User: The target is the tail fiber assembly protein from Aeromonas veronii.

Target sequence: MGIYFSAHEMGFFSSELYEQATMPADVKPVTQQDYLRLLDGMSQGHHLGADDQGEPMLLPPTTATTEQLAGIAKAEQSTRLREAADAIAPLLYLETTNQLSDTETMMLANWRQYTVEVSRANQQPGWPSTISWPVKPG

Starting binder: SEEERLLAEVRSELRELAESIAAGDSSAEELAERAERIYKKAKKADPDDEVAKRYRGAARNLIIILSEFPDLNEGGPLDAGLMDIRYALQ

Backbone model:
Amino acid sequence: MGIYFSAHEMGFFSSELYEQATMPADVKPVTQQDYLRLLDGMSQGHHLGADDQGEPMLLPPTTATTEQLAGIAKAEQSTRLREAADAIAPLLYLETTNQLSDTETMMLANWRQYTVEVSRANQQPGWPSTISWPVKPG
Amino acid sequence: SEEERLLAEVRSELRELAESIAAGDSSAEELAERAERIYKKAKKADPDDEVAKRYRGAARNLIIILSEFPDLNEGGPLDAGLMDIRYALQ
Repeated sequence: MGIYFSAHEMGFFSSELYEQATMPADVKPVTQQDYLRLLDGMSQGHHLGADDQGEPMLLPPTTATTEQLAGIAKAEQSTRLREAADAIAPLLYLETTNQLSDTETMMLANWRQYTVEVSRANQQPGWPSTISWPVKPG
Repeated sequence: SEEERLLAEVRSELRELAESIAAGDSSAEELAERAERIYKKAKKADPDDEVAKRYRGAARNLIIILSEFPDLNEGGPLDAGLMDIRYALQ
């Protein structure tokens, strides 16, 4: 189970899906940690490039249209808002019945702050190309 | 030309795939099957054509992402695939 990068093909290959002999001659192995870092950057608007040594790197957002990037950002926003709503519902019941523990009070406050920040992501100066998503509580 | 028609078909299929990813209405299996068909079609183009490279690269990257991360609820990797496709279509 290995991930490889080809600068010539500007993309990844997997040993699970491709025999080594069928990969481009210039493939270089990529650690799992680096692969996840590259995917995370791509999801946030950067794009895949190669350095002078043929190793993968992230390049800043290009001229992708605002509309194209907004579709991705809106989907991420929606997903995060649904997750927050699911986390808040039981805590809100405990709040309205005055049953929150100290820990639950803090968690509810953290999820509420997270919800506000996510809901306002489209107001960030970098929207929709470069978005600072808040860290999830918990 | 035949090359131009081929790439236009691939471009159209990639655009539709991106729309399906953004809409969130397709399973990982459906997305992977579509990406595989697009990849095979894009490979028929000139291997050194820069547009063809971007199209087949985006399709291949998505196939790999879906094989590694079949749970679409985990977010980020599928978004990476979507952004890669959108970059290729520029």

Advisor: All structures and effects on binding described here come from a structure prediction model, not from laboratory measurements.

User: The binder's Tyr87, in helix 4, rests against the target's His47. What does Y87V do?

Advisor: Computed binding goes down, so the starting design remains the baseline. Valine still touches His47, but probably covers it less well than a broad aromatic ring. Elsewhere, binder Arg60 loses its salt bridge to target Glu9.

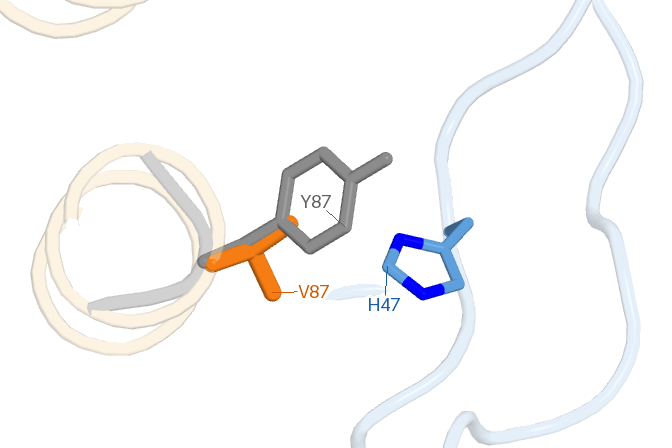
Y87V beside target His47, with the old side chain in gray, the new one in orange and target residues in blue. Throughout, dashed lines are the polar contacts of just the one model drawn; the text follows the consensus of the predictions, so the two can differ.

User: Binder Ser67, in helix 3, only grazes target Leu17. What about S67Y?

Advisor: Computed binding goes up, and this variant becomes the baseline. The tyrosine lies against target Glu16 and Leu17 and hydrogen-bonds to Glu16, while binder Ile64 gains contact with target Tyr18. The longer side chain seems to span a gap that serine leaves open.

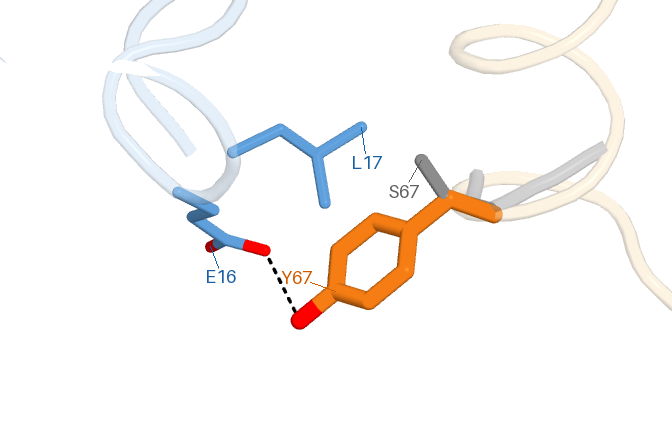
S67Y with target Glu16 and Leu17.

User: In helix 4, binder Asp79 touches target Ser43. How does D79Q fare?

Advisor: It raises computed binding and is carried forward. Glutamine touches the same serine, so the contacts do not explain the gain. Removing a negative charge from this spot may help.

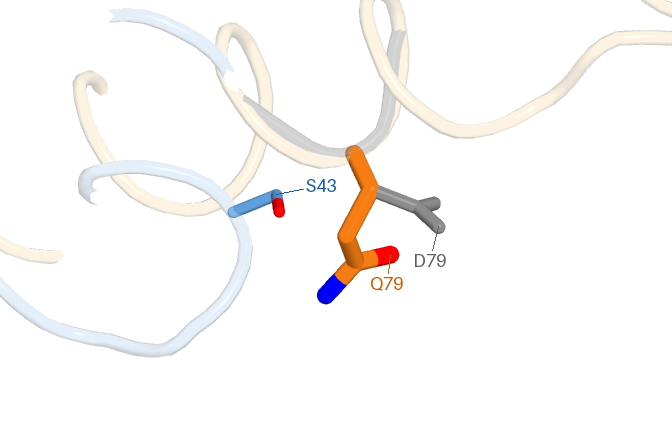
D79Q next to target Ser43.

User: Suppose A8I, I63V and Y87G come together. Binder Ala8, in helix 1, has no steady target contact, Ile63 in helix 3 brushes target Leu17, and Tyr87 meets target His47.

Advisor: Computed binding goes down sharply, and the baseline stays. The model cannot place this variant with confidence, so there are no new contacts to read. Glycine removes the ring and tends to weaken helices, making Y87G a plausible cause, though the other mutations may contribute.

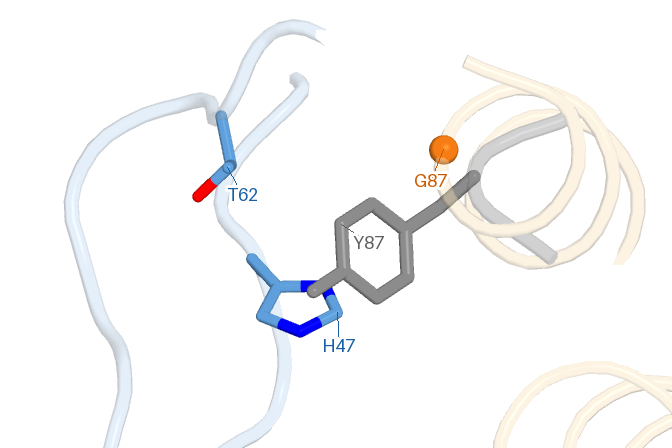
Y87G with target His47 and Thr62.

User: Binder Arg60, in helix 3, forms a salt bridge with target Glu9, hydrogen-bonds to the target's Phe12 backbone and lies against its Phe13 and Tyr18. What happens with R60H?

Advisor: There is a large drop in computed binding, so arginine stays. Histidine keeps the backbone bond and aromatic contacts, and even hydrogen-bonds to Tyr18, but the salt bridge is gone. Binder Lys53 also loses its bond to the target's His8 backbone. Arginine's combination of reach and charge probably matters here.

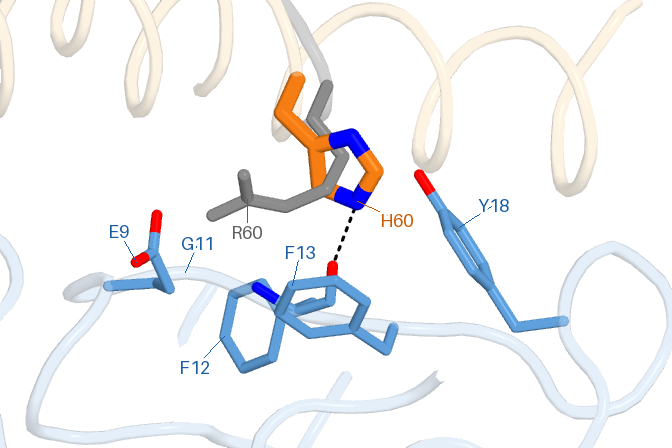
R60H among target Glu9, Phe12, Phe13 and Tyr18.

User: What about E3N, E50Y and K53R? Binder Glu3 in helix 1 and Glu50 in helix 3 lack steady target contacts, while Lys53 bonds to the target's His8 backbone.

Advisor: Computed binding goes up, and all three mutations join the baseline. Arg53 keeps the backbone bond and settles against target His8 and Met10. Binder Tyr50 and Arg54 also meet Met10, while Asn3 has no steady partner. Surrounding the hydrophobic methionine is a likely benefit, but no single mutation can be credited.

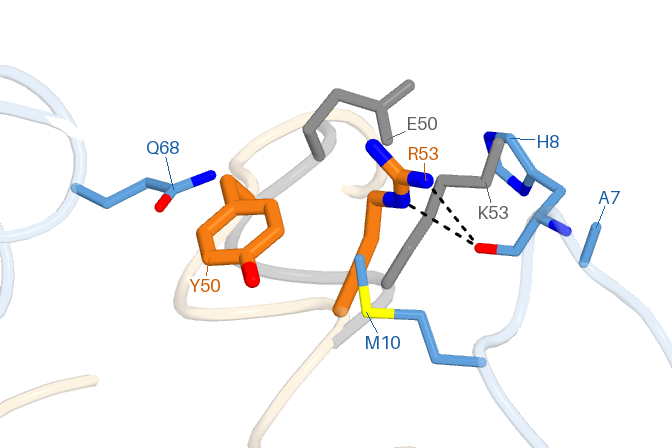
K53R and E50Y near target His8 and Met10.

User: Binder Asn61, in helix 3, hydrogen-bonds to the target's Phe12 backbone. What does N61D change?

Advisor: Computed binding holds about level, and the mutation is not kept. The similarly sized aspartate also bonds to that backbone, which may explain the tolerance, although binder Tyr50 and Arg53 lose touch with target Met10.

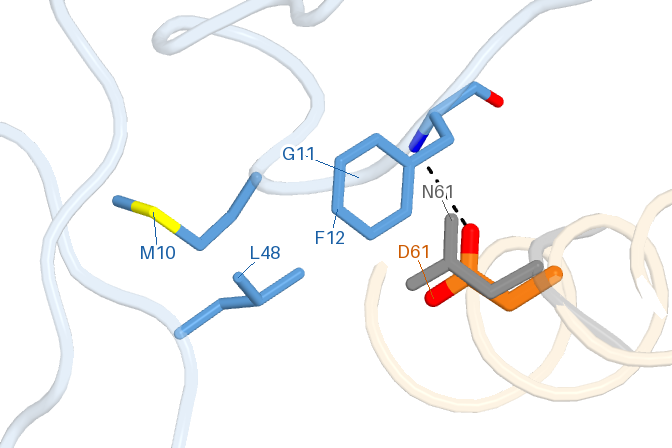
N61D with target Met10, Gly11 and Phe12.

User: Binder Ile64, in helix 3, sits against target Phe12, Phe13, Ser14 and Tyr18. How does I64M do?

Advisor: It lowers computed binding, so isoleucine remains. Methionine trades target Tyr18 for Tyr35, and binder Arg60 loses its salt bridge and backbone bond to target Glu9. The compact, branched isoleucine may fit this aromatic patch better than a long, flexible chain.

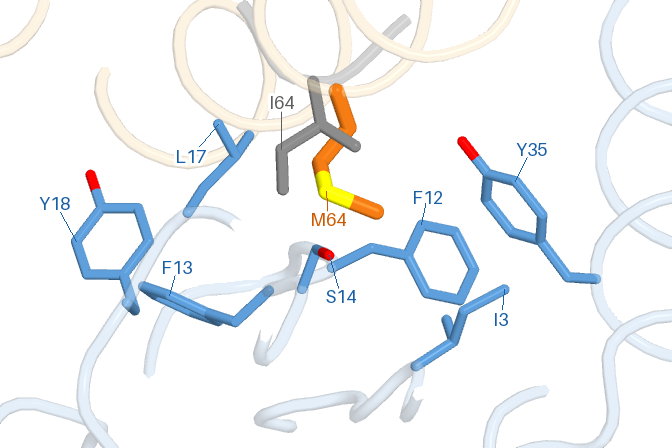
I64M among target Phe12, Phe13, Ser14, Tyr18 and Tyr35.

User: At the end of helix 3, binder Glu68 touches target Met1. What follows from E68N?

Advisor: Computed binding goes up, giving a new baseline. Asparagine keeps the Met1 contact, and binder Phe69 now reaches Met1 too. A shorter, neutral side chain may let the adjoining loop settle closer.

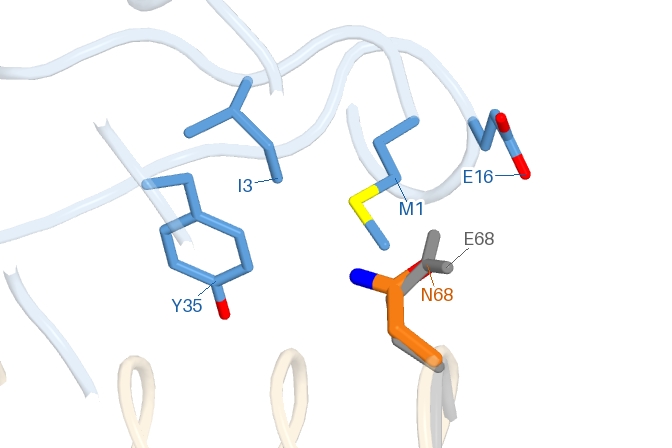
E68N near target Met1, Ile3 and Glu16.

User: Binder Gln79 contacts target Ser43. What about Q79F?

Advisor: Computed binding is essentially unchanged, so glutamine stays. The ring touches the same serine and apparently finds nothing more to cover.

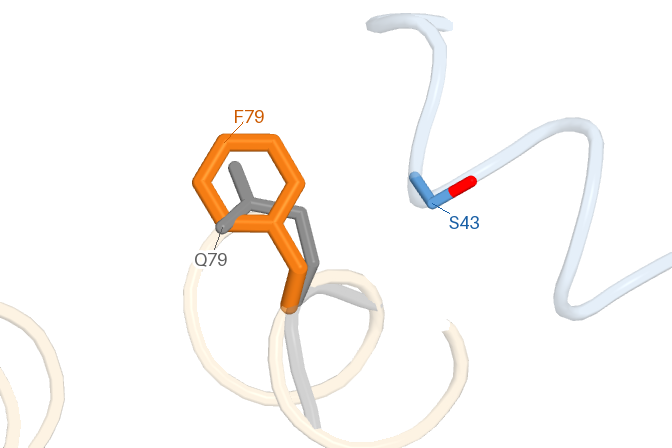
Q79F beside target Ser43.

User: Consider Y50D, R56M and I63K, all in helix 3. Binder Tyr50 touches target Met10, Arg56 forms a salt bridge with target Glu9, and Ile63 skims target Leu17 and Tyr18.

Advisor: This variant sends computed binding down and is set aside. Asp50 and Met56 make no steady target contact, and binder Arg53 and Arg54 leave Met10. Lys63 hydrogen-bonds to Tyr18 and Arg53 picks up a salt bridge with Glu9, but these gains seem not to cover the losses.

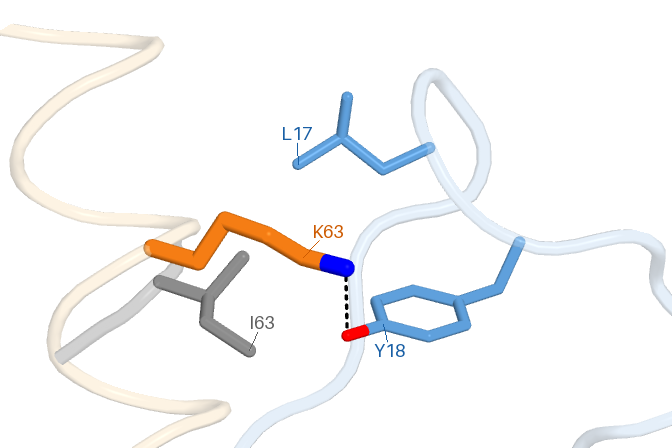
I63K with target Leu17 and Tyr18.

User: How about Y50E, Y67I and A80S? Binder Tyr50 meets target Met10, Tyr67 engages target Glu16 and Leu17, and Ala80 in helix 4 nestles against target Leu39, Met42 and Ser43.

Advisor: Computed binding falls steeply, and the baseline stands. Glu50 loses Met10, Ile67 keeps only Leu17, and Ser80 bonds to the Leu39 backbone but gives up Met42. Binder Arg53 also releases target His8 and Met10. Losing the tyrosines may be costly, though their effect cannot be separated from the serine's.

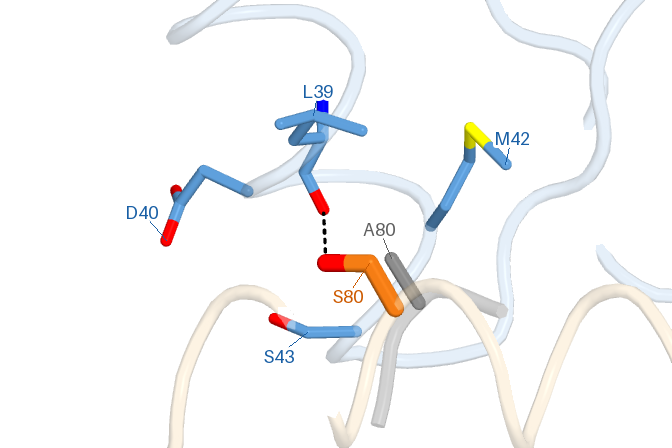
A80S with target Leu39, Asp40, Met42 and Ser43.

User: And A80E alone, replacing that alanine against target Leu39, Met42 and Ser43?

Advisor: Computed binding goes far down, so alanine is retained. The glutamate lands near target Asp40, the binder shifts, and contacts with target His8 and Met10 are lost. Extra bulk in a tight spot and repulsion between negative charges are the likely reasons.

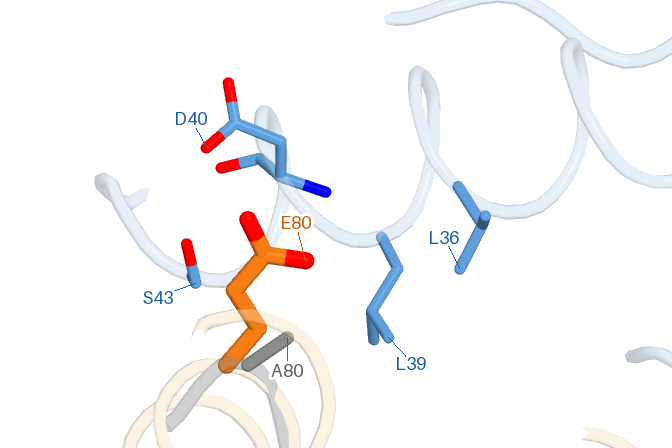
A80E near target Leu39, Asp40 and Ser43.

User: What do Y39R, R56I and R60K do together? Binder Tyr39, in helix 2, lightly touches target Phe13 and Tyr18. Binder Arg56 and Arg60 pair with target Glu9, and Arg60 also bonds to the target's backbone at Glu9 and Phe12.

Advisor: They bring computed binding down heavily, and none is kept. Arg39 and Ile56 hardly reach the target. Lys60 retains the salt bridge and touches Phe13, but loses the backbone bonds. Charge alone may be unable to replace arginine's broad hydrogen-bonding head, though this variant does not isolate that change.

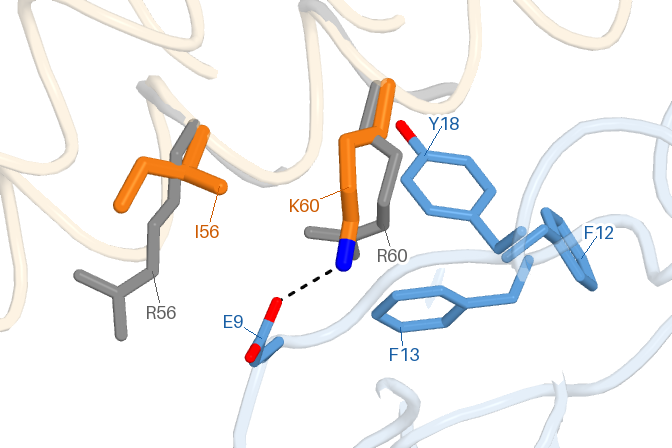
R60K and R56I with target Glu9, Phe12, Phe13 and Tyr18.

User: Binder Arg53 bonds to the target's His8 backbone and lies along its His8 and Met10. What is the result of R53H?

Advisor: A sharp fall in computed binding leaves the baseline in place. Histidine bonds to the target's backbone at His8 and Glu9 but no longer touches Met10, and neither do binder Tyr50 and Arg54. This suggests that enclosing Met10 matters more than adding a backbone bond here.

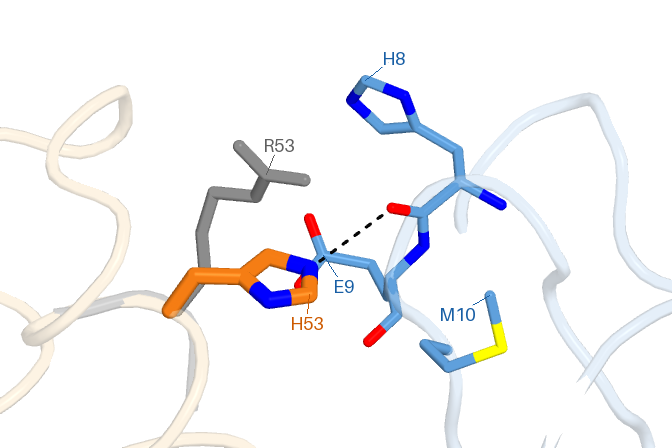
R53H beside target His8, Glu9 and Met10.

User: Take G57R, N68R and E74A. Binder Gly57, in helix 3, scarcely meets target Glu9 and Met10, Asn68 touches target Met1, and Glu74, in a loop, has no steady contact.

Advisor: Computed binding goes down by a wide margin, so the variant is dropped. Arg57 reaches target Met10 and Gly11, Arg68 forms a salt bridge with target Glu16 and a hydrogen bond to target Gln32, and Ala74 remains unengaged. However, binder Tyr50, Arg53 and Arg54 all lose Met10. The bulky Arg57 may crowd them out, although it is not tested alone.

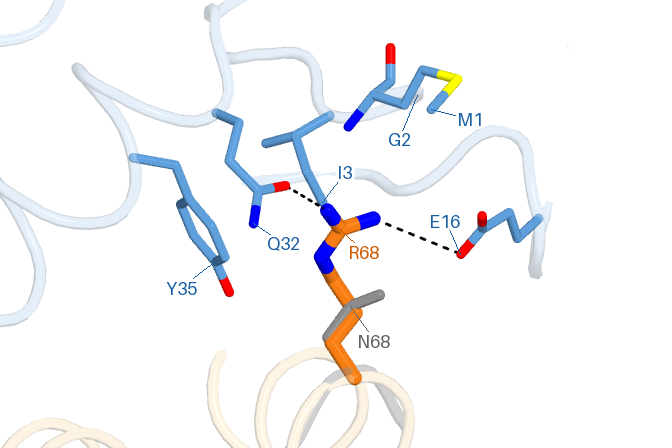
N68R among target Met1, Ile3, Glu16 and Gln32.

User: Back at binder Gln79, against target Ser43, what does Q79L do?

Advisor: Computed binding stays about the same, and so glutamine remains. Leucine also touches Ser43. With glutamine, phenylalanine and leucine scoring alike, the earlier gain probably comes from removing aspartate.

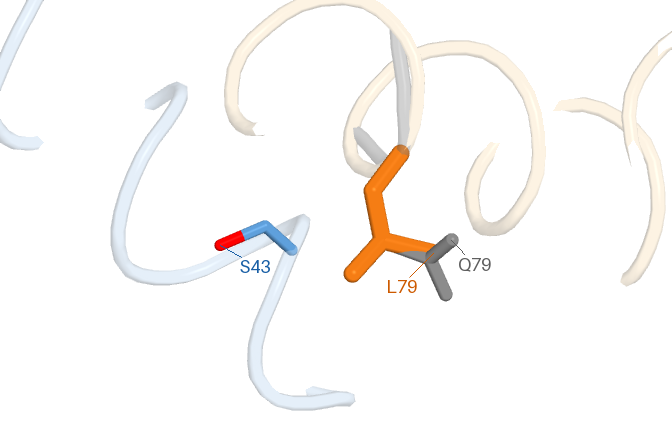
Q79L next to target Ser43.

User: What about Y50E, Y67I and Y87R? These binder tyrosines contact target Met10, the Glu16 and Leu17 pair, and His47, respectively.

Advisor: Computed binding drops a long way, and the tyrosines stay. Glu50 has no steady contact. Ile67 still touches Leu17 and Arg87 still touches His47, but the hydrogen bonds to Glu16 and His47 disappear. Both variants containing Y50E and Y67I fare badly, which casts suspicion on that pair without singling out either.

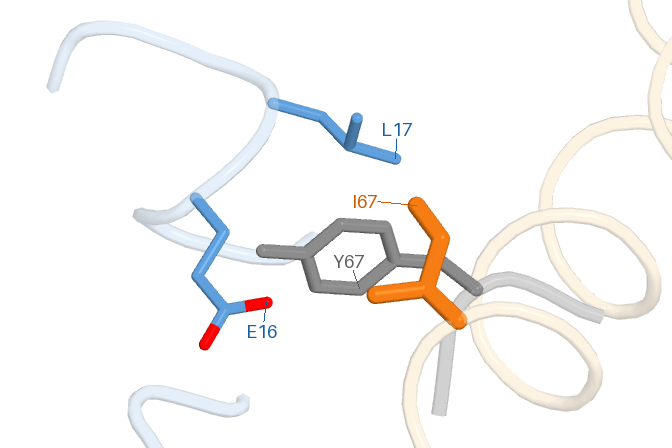
Y67I with target Glu16 and Leu17.

User: Binder Pro47, in a loop, just brushes target His8. How does P47H turn out?

Advisor: Computed binding hardly moves, and proline is kept. The new histidine rests against His8, while binder Tyr87 loses its hydrogen bond to target His47. The gain and loss may offset each other.

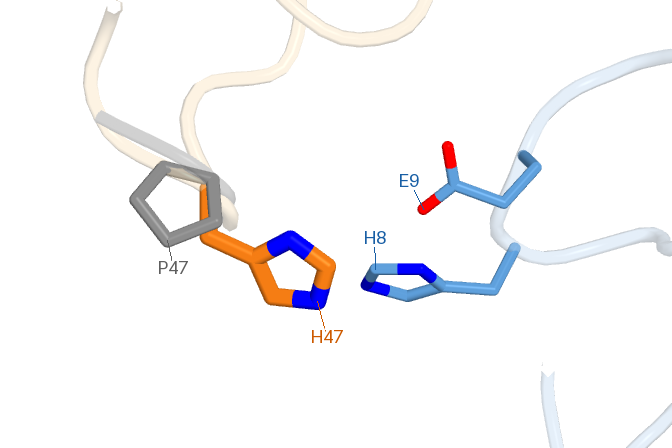
P47H near target His8 and Glu9.

User: Which design is best overall, and what does this target want from a binder?

Advisor: The best carries E3N, E50Y, K53R, S67Y, E68N and D79Q. Its computed binding is far above that of the start, and its interface is predicted with confidence.

Final sequence: SENERLLAEVRSELRELAESIAAGDSSAEELAERAERIYKKAKKADPDDYVARRYRGAARNLIIILYNFPDLNEGGPLQAGLMDIRYALQ

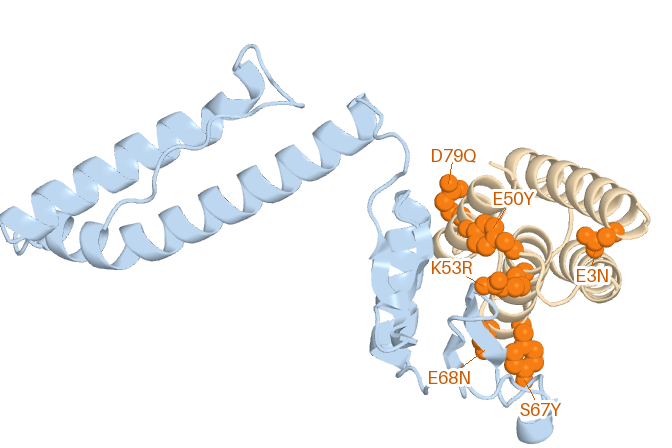
The whole final complex, with the target in pale blue, the binder in pale orange and side chains that differ from the start as orange spheres.

The predictions favor an interface built on binder helices 3 and 4. In helix 3, they favor aromatic or long side chains around target Met10, supplied by Tyr50, Arg53 and Arg54. Binder Arg56 and Arg60 offer positive charge to target Glu9, with Arg60 and Asn61 also bonding to the target's backbone. Further along, they prefer branched Ile64 against the target's aromatic patch, Tyr67 reaching target Glu16 and Leu17, and a short, neutral Asn68.

Binder Ile65 and Phe69 give target Leu39 hydrophobic partners. In helix 4, the predictions favor an uncharged residue at 79, a small alanine at 80 and a tyrosine at 87 against target His47.

They argue against histidine at binder positions 53 or 60, methionine at 64, valine at 87, and an acidic side chain at 80, near target Asp40. New hydrogen bonds or salt bridges do not by themselves raise computed binding, since several variants gain them while losing contacts around target His8, Glu9 and Met10, and fare worse.